# Editing an antibody Fv against a DUF504 domain-containing protein

The target is a DUF504 domain-containing protein from a Euryarchaeota archaeon.

Target sequence: MGEPLFPRDVLNRIKWTSGSSLTRAQVVILHRGAPGDRKKIPGSQIISVGHLFFETTEATIPLHRILEIWYDGKLLFDRGSVRNKESD

Starting Fv, numbered sequentially along each chain: VH: QVQLQQSGSELVRPGASVKLSCKASGYTFTNYSIHWVKQRPGQGLEWIGTINPRDGGTYYDEKFKNKATLTVDTSSSTAFMQLSSLTSEDSAVYFCTRVDRETYPWYGFQYWGQGTLVTVSA VL: QAVVTQESALTTSPGETVTLTCRSSTGAVDDFHSPNWVQEKPDHFFTGLIGDTDNRVPGVPARFSGSLIGHKAALTITGAQTEDESVYFCALRYKNSMVFGGGTKLTVL

Folding the sequences together gives this model.
């Protein structure tokens, strides 16, 4: 079993893997006030992926807001795949 | 039990450097960021910067990018902050604090060290 | 640089509800500022209370809650206790940086 996957790692893997592109990804974020408290961010809107946030054409969004990452219709990340409270 | 144990107080002269330590225990060191915070007497808190122990990546507040250097030693689960070219304005209590990186729920500045007093005196 | 502003002091009584606020000089506070609340007790004893607007840290009493009210982040203590007498700091995220407010001294009489 390898290291835990974090949202930043998944986004960077898509960005830097030959034959992949963020334009084929969709990121679902926690967004209080939206329907279901969720907002879909097309990967084509992502300008950069930093250490604490990612930047889109419309906003600067903290990385911890990412709930799911989809690529070509396949789920690559969800909140259940990262555990920072396992000692509890 | 999550614990951050900071090094003892420092009395130093202007112009010198000091290296403060923050030893972590009770959790997986590389899964969380360490942030550093300054508190001067009678004043509030100033955020200094962050280090990600997984890759050593750092980010500093603009006021501290030429003052503080953050490093980690993962084999000892210890974070360090070096303060350089010390002046009286650097006299303060310095805290390390553990912060979630990218996970949810994000609890922010959840666990704090006890603080290290640095006194810069001629 | 953004300035984060809190009430300097507030006074309440046991059993009362009190709300502390956290304002940004750059405009309305929203979820992307990831508002944090920390408590400082005597001798520099800091503990986290609330992260990311409303995530109560495990072990923090349920009387503490976080929210966004009137373009500000808010910490509400519902049914204040004498042990809640403390200094409370908020922090807001601006891209990769965090900025703390000046702190609110809460007195419970």
């Amino acid at each position: 079993m390898g290291e835990p996957l974090f949202p930043r790692d998944v986004l960077n893997r898509i960005k830097w893997t030959s034959g992949s592109s963020l334009t084929r990804a969709q990121v679902v974020i926690l967004h209080r006030g939206a329907p279901g408290d969720r907002k879909k961010i097309p990967g084509s809107q992502i300008i950069s992926v930093g250490h604490l946030f990612f930047e889109t054409t419309e906003a600067t969004i903290p990385l911890h807001r990412i709930l799911e990452i989809w690529y070509d219709g396949k789920l690559l990340f969800d909140r259940g795949s990262v555990r920072n409270k396992e000692s509890d | 039990q999550v614990q951050l144990q900071q090094s003892g107080s420092e009395l130093v002269r202007p112009g010198a450097s000091v290296k403060l330590s923050c030893k972590a225990s009770g959790y997986t060191f590389t899964n969380y960021s360490i942030h550093w915070v300054k508190q001067r007497p009678g004043q509030g808190l100033e955020w200094i910067g962050t280090i990600n122990p997984r890759d050593g990546g750092t980010y500093y507040d603009e006021k501290f990018k030429n003052k503080a250097t953050l490093t980690v030693d993962t084999s000892s689960s210890t974070a360090f902050m070096q303060l350089s070219s010390l002046t009286s304005e650097d006299s303060a209590v310095y805290f390390c604090t553990r912060v979630d990186r990218e996970t949810y729920p994000w609890y922010g500045f959840q666990y704090w060290g006890q603080g290290t007093l640095v006194t810069v005196s001629a | 640089q953004a300035v984060v502003t809190q009430e300097s002091a507030l006074t309440t009584s046991p059993g009362e509800t009190v709300t502390l606020t956290c304002r940004s000089s750059t405009g309305a506070v929203d979820d992307f500022h990831s508002p944090n609340w920390v408590q400082e007790k005597p001798d520099h004893f800091f503990t986290g209370l609330i992260g990311d607007t409303d995530n109560r840290v495990p072990g923090v009493p349920a009387r503490f809650s976080g929210s966004l009210i009137g373009h500000k982040a808010a910490l509400t203590i519902t049914g204040a206790q004498t042990e809640d007498e403390s200094v409370y700091f908020c922090a807001l995220r601006y891209k990769n940086s965090m900025v703390f407010g000046g702190g609110t001294k809460l007195t419970v009489l």

All structures and binding effects here are computed rather than measured.

## VL D52Y

Problem: VL Asp52, in CDR-L2, forms a salt bridge with target Arg65. What happens when tyrosine replaces it?

Solution: Predicted binding is sharply reduced, and the Fv has no reliable placement on the target. The large aromatic ring may not fit here. The parent sequence stays.

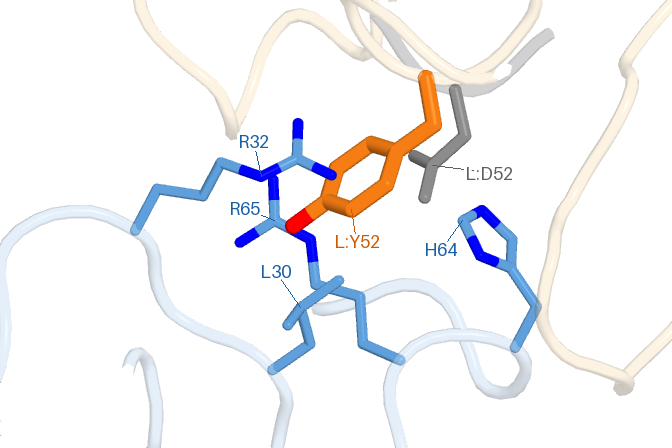
VL D52Y near target Arg32, His64 and Arg65, with the old side chain gray, the new one orange and target residues blue. The close-ups each come from a single predicted structure, whose polar contacts are dashed; only those that persist from model to model count as bonds in the text.

## VH D55Y

Problem: VH Asp55, in CDR-H2, only grazes target Arg8. How does tyrosine fare there?

Solution: Predicted binding is essentially unchanged. Tyr55 hydrogen bonds to target Asp9, but this apparently adds little, and the edit is not kept.

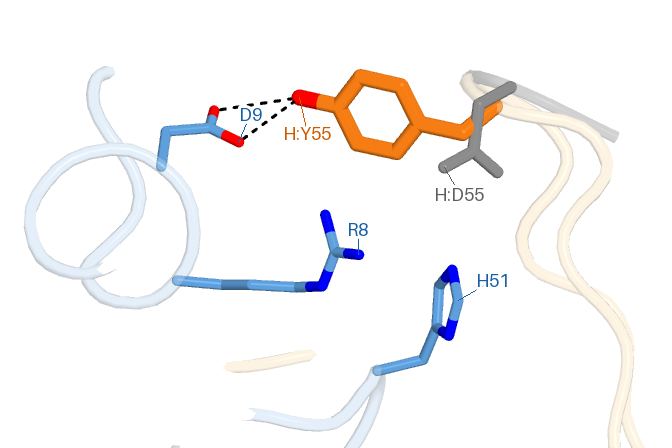
VH D55Y with target Arg8, Asp9 and His51.

## VL D54P

Problem: VL Asp54, in CDR-L2, pairs with target Arg32. What does proline do in its place?

Solution: Predicted affinity holds about steady. Pro54 hardly reaches Arg32, and VL Asp31 and Phe32 lose some packing. New contacts, including a salt bridge from VH Arg101 to target Asp9, may compensate. Asp54 stays.

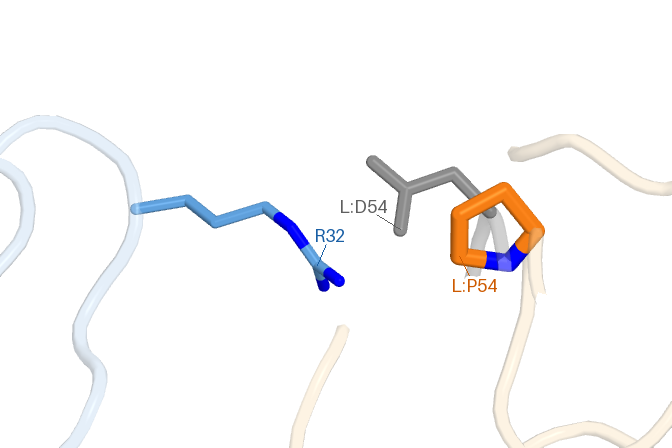
VL D54P beside target Arg32.

## VH W106V and VL K95I

Problem: VH Trp106, in CDR-H3, rests against target His64, while VL Lys95, in CDR-L3, lies against target Phe53 and Thr60. What follows from making them valine and isoleucine?

Solution: The modelled interface deteriorates severely, leaving no dependable binding mode. Shorter, branched side chains may fail to reach these surfaces, though either edit could be responsible. Both are dropped.

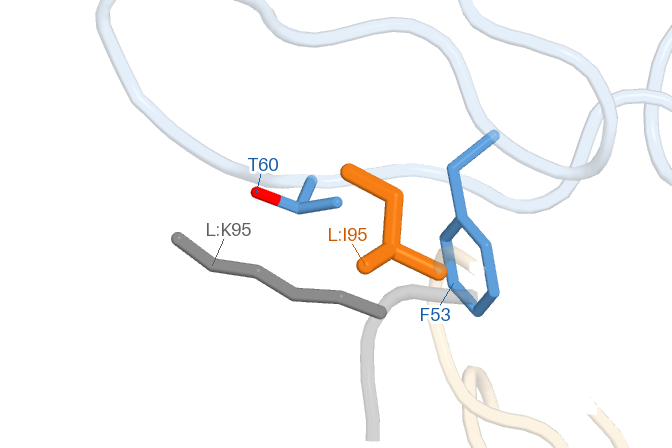
VL K95I with target Phe53 and Thr60.

## VL D31S and VL F32D

Problem: In CDR-L1, VL Asp31 forms salt bridges with target Arg32 and Arg65. VL Phe32 sits against target Ile29, His31, Ala59, Ile61 and Pro62. How does a variant with serine and aspartate at these positions behave?

Solution: Predicted affinity falls steeply, and the complex cannot be modelled with confidence. The variant removes a charge partner for the arginines and puts a carboxylate by a mostly nonpolar patch. Either could be costly, and neither edit is kept.

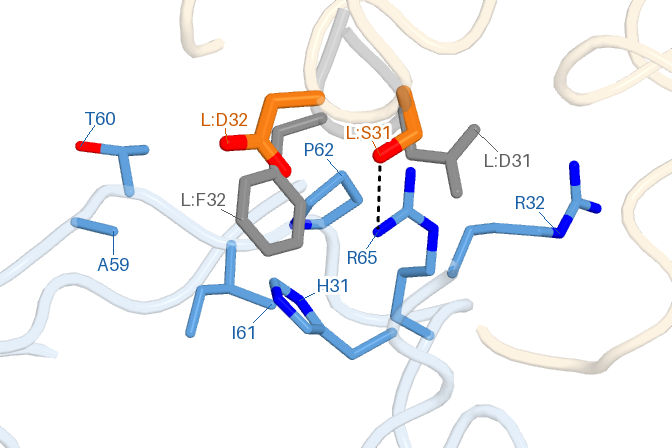
VL D31S and F32D with target Arg32, Ile61, Pro62 and Arg65.

## VL R93Q

Problem: VL Arg93, in CDR-L3, leans on target Pro62. What changes with a shorter, neutral glutamine?

Solution: Predicted binding is greatly improved. Gln93 keeps the Pro62 contact and hydrogen bonds to the backbone of target Leu52. Elsewhere, VH Arg54 gains contacts with target Glu3 and Pro4, and VH Tyr59 meets target His51, while VL Phe32 leaves target His31.

The amide probably suits the exposed loop backbone, and shedding a positive charge may help near the target's basic residues. This variant becomes the parent sequence.

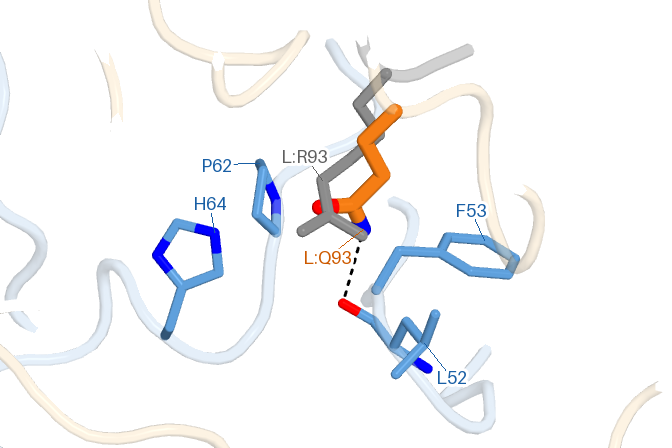
VL R93Q with target Leu52, Phe53, Pro62 and His64.

## VL F32I

Problem: VL Phe32 now contacts target Ile29, Ala59, Ile61, Pro62 and Arg65. What is the effect of isoleucine, another hydrophobic residue?

Solution: The variant is predicted to bind more weakly. Ile32 only brushes target Thr60 and Pro62. Hydrophobicity alone seems insufficient on these strands, where the broad ring spans more surface. Phe32 stays.

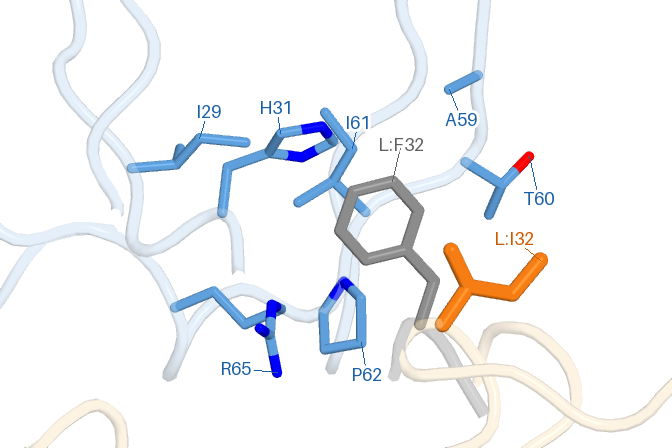
VL F32I with target Ile29, Thr60, Ile61 and Pro62.

## VH N31I and VH R54N

Problem: VH Asn31, in CDR-H1, touches target Pro4. VH Arg54, in CDR-H2, forms salt bridges with target Glu3 and Asp9, lies against Phe6 and hydrogen bonds to the Pro4 backbone. What do isoleucine at 31 and asparagine at 54 bring?

Solution: Predicted binding is about the same. Asn54 makes no lasting contact, and Ile31 merely skims target Phe6 and Asn84 to Glu86. The contacts do not explain why so much loss costs so little. The parent sequence is retained.

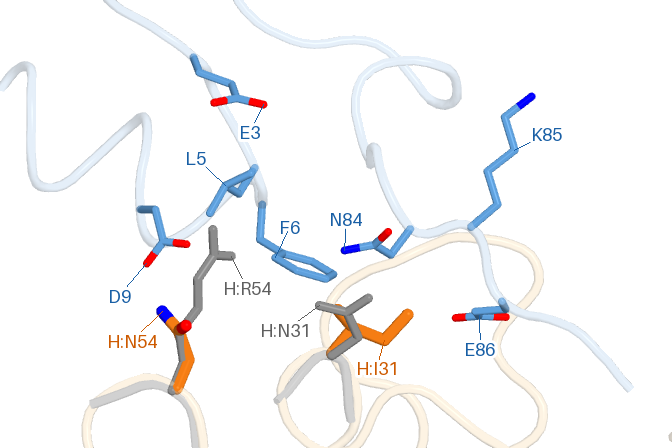
VH N31I and R54N with target Glu3, Phe6, Asp9 and Lys85.

## VH G57H and VL D31R

Problem: VH Gly57, in CDR-H2, makes faint contact with target His51, and VL Asp31 pairs with target Arg32 and Arg65. How do histidine at 57 and arginine at 31 compare?

Solution: Predicted affinity falls. His57 scarcely touches target Arg8 and His51, while Arg31 brings its positive charge against target Arg32. VH Asp55 also comes close to the like-charged target Asp9. Repulsion is a plausible cause, although the edits are not tested apart. Both are discarded.

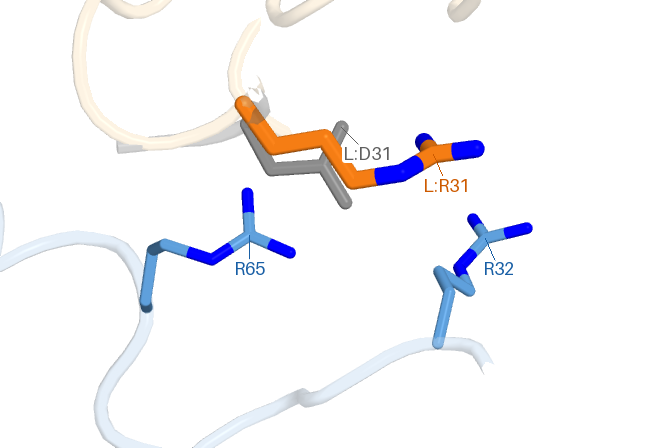
VL D31R with target Arg32 and Arg65.

## VH G57E and VL D52T

Problem: VH Gly57 still only just reaches target His51. VL Asp52 touches target His64 and pairs with Arg65. What comes of glutamate at 57 with threonine at 52?

Solution: The modelled interface improves. Glu57 forms a salt bridge with target Arg8 and settles against His51. Thr52 keeps the His64 contact but gives up the Arg65 salt bridge.

The new charge pair may drive the gain, but the credit cannot be divided. Since threonine is tolerated at VL 52, tyrosine's earlier penalty probably reflects bulk more than lost charge. Both edits join the parent sequence.

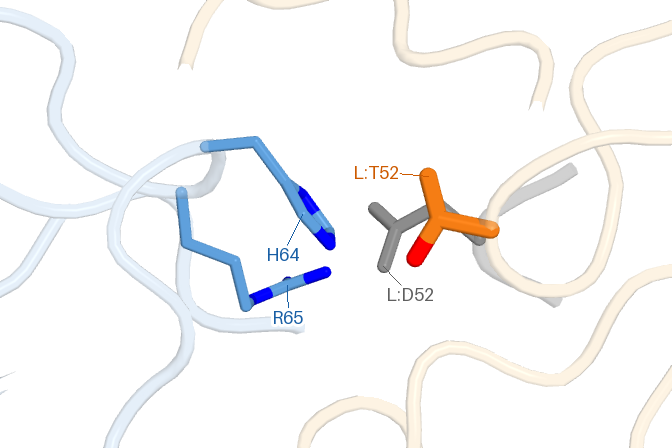
VL D52T with target His64 and Arg65.

## VH E57H

Problem: VH Glu57 engages target Arg8 and His51. What if it alone becomes histidine?

Solution: Predicted binding is reduced. His57 makes only glancing contact with both residues, and VH Asp100 loses its salt bridge with target Lys85. This single edit suggests that a carboxylate suits the helical Arg8 better than a largely neutral ring does. Glu57 stays.

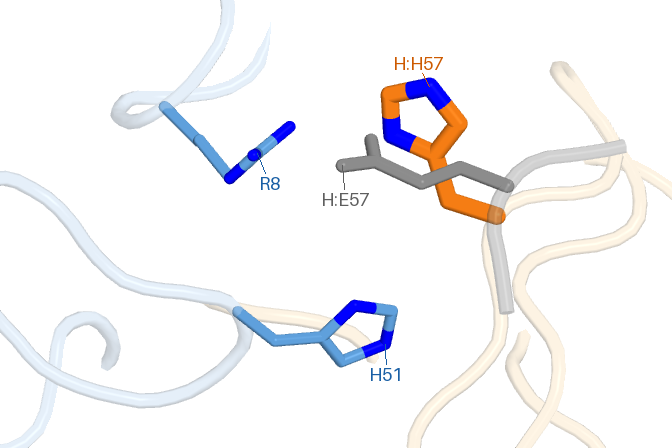
VH E57H with target Arg8 and His51.

## VL N96D

Problem: VL Asn96, in CDR-L3, hydrogen bonds to the backbone of target His51 and Leu52 and rests on His51 and Phe53. How does the similarly shaped aspartate do?

Solution: This variant is predicted to bind more tightly. Asp96 preserves those contacts and also reaches target Gly50. A carboxylate may accept hydrogen bonds from the loop's backbone NH groups more strongly than an amide does. The edit enters the parent sequence.

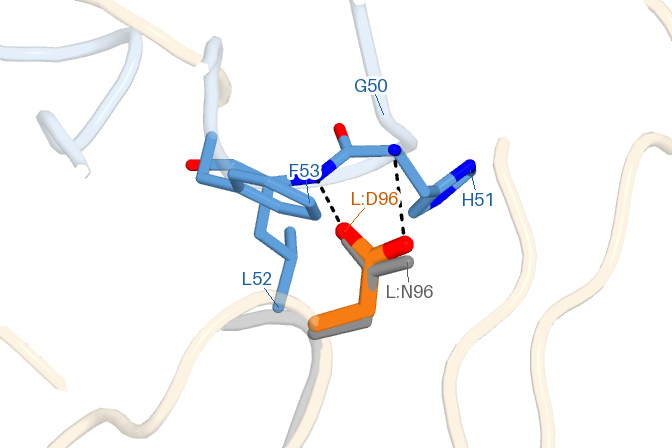
VL N96D with the target's Gly50 to Phe53 segment.

## VH T103P

Problem: VH Thr103, in CDR-H3, contacts target Phe6 and Val82. What does proline do here?

Solution: Predicted affinity drops markedly. Pro103 lies against target His64 and Arg79 instead, and neighboring VH Glu102 loses its hydrogen bond to the target Arg8 backbone. Proline's constrained backbone probably reshapes the loop. Thr103 is retained.

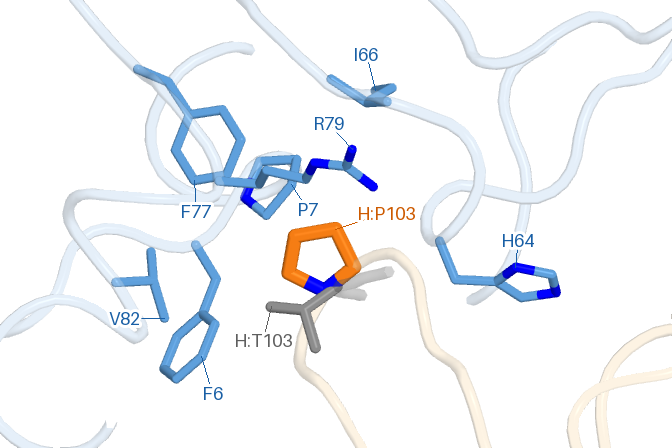
VH T103P with target Phe6, His64, Arg79 and Val82.

## VL D96L

Problem: VL Asp96 sits along the target's Gly50 to Phe53 segment, hydrogen bonding to its backbone. With Phe53 nearby, how does leucine fare?

Solution: The modelled interface deteriorates drastically, and no credible docked arrangement emerges. Unlike asparagine or aspartate, leucine has no side-chain oxygen, so it would likely leave the target's backbone donors unsatisfied. Asp96 stays.

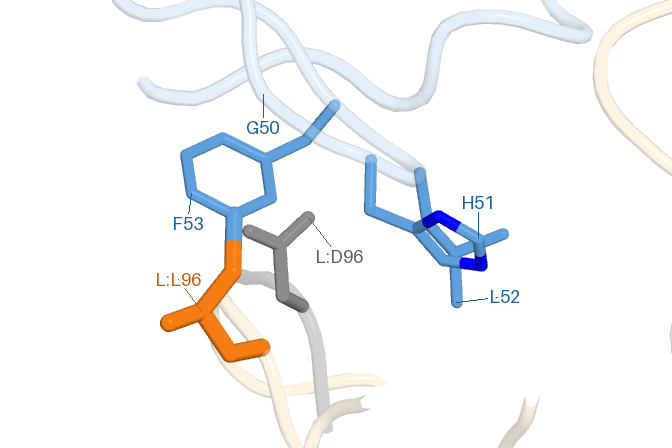
VL D96L with target Gly50, His51, Leu52 and Phe53.

## VH E102A

Problem: VH Glu102, in CDR-H3, nestles among target Phe6, Pro7, Arg8, Leu63 and His64 and hydrogen bonds to the Arg8 backbone. What happens with alanine?

Solution: Weaker binding is predicted. Ala102 still touches Pro7, Leu63 and His64 but loses Phe6 and Arg8, including the hydrogen bond. VH Glu57 and VL Asp96 gain hydrogen bonds to target His51, apparently too little to replace glutamate's reach and polar tip. The edit is dropped.

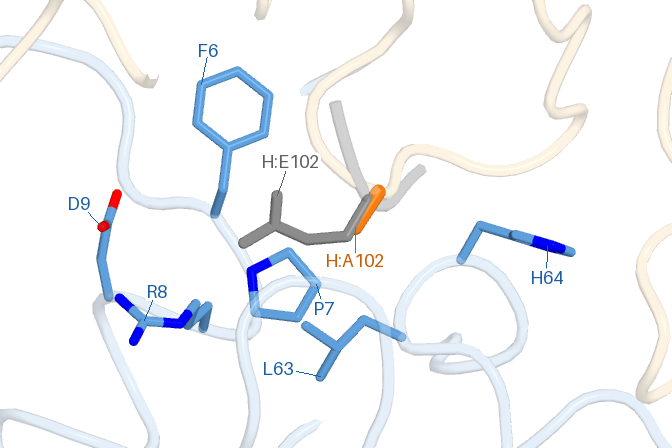
VH E102A with target Phe6, Pro7, Arg8, Leu63 and His64.

## VH R101I

Problem: VH Arg101, in CDR-H3, lies against target Phe6 and pairs with Asp9. How does isoleucine compare?

Solution: Predicted binding is effectively unchanged. Ile101 keeps the Phe6 contact without the salt bridge, and VH Glu57 gains a hydrogen bond to target His51. The charge seems dispensable, but the parent sequence keeps Arg101.

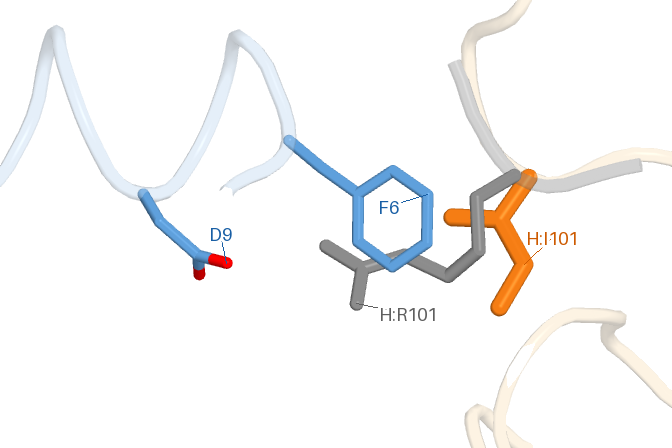
VH R101I with target Phe6 and Asp9.

## The resulting design

The best design carries VH G57E with VL D52T, R93Q and N96D. It is predicted to bind far more tightly than the starting Fv, with a confidently modelled interface.

Final sequence: VH: QVQLQQSGSELVRPGASVKLSCKASGYTFTNYSIHWVKQRPGQGLEWIGTINPRDGETYYDEKFKNKATLTVDTSSSTAFMQLSSLTSEDSAVYFCTRVDRETYPWYGFQYWGQGTLVTVSA VL: QAVVTQESALTTSPGETVTLTCRSSTGAVDDFHSPNWVQEKPDHFFTGLIGTTDNRVPGVPARFSGSLIGHKAALTITGAQTEDESVYFCALQYKDSMVFGGGTKLTVL

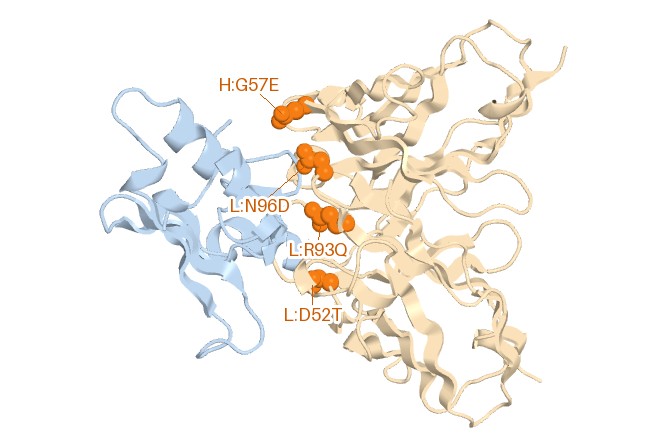
The whole final complex, with the target pale blue, the binder pale orange and side chains that differ from the start as orange spheres.

## What this target wants from a binder

The predictions favor polar side chains that hydrogen bond to the target's backbone: glutamine at VL 93 and aspartate at VL 96 for the His51–Leu52 loop, and glutamate at VH 102 for Arg8. They also favor glutamate at VH 57 opposite the Arg8 side chain, phenylalanine at VL 32 across the Ile29 and Ala59–Pro62 patch, and threonine at VH 103 against Phe6 and Val82. A small side chain appears to suit VL 52, beside target His64.

VL Asp31, VL Lys95 and VH Trp106 look worth keeping, though they are only tested in paired edits. The salt bridges from VL Asp54, VH Arg101 and, less certainly, VH Arg54 appear replaceable.

The predictions argue against a bulky ring at VL 52, a smaller hydrophobe at VL 32, leucine at VL 96, alanine at VH 102, proline at VH 103 and, probably, positive charge facing target Arg32.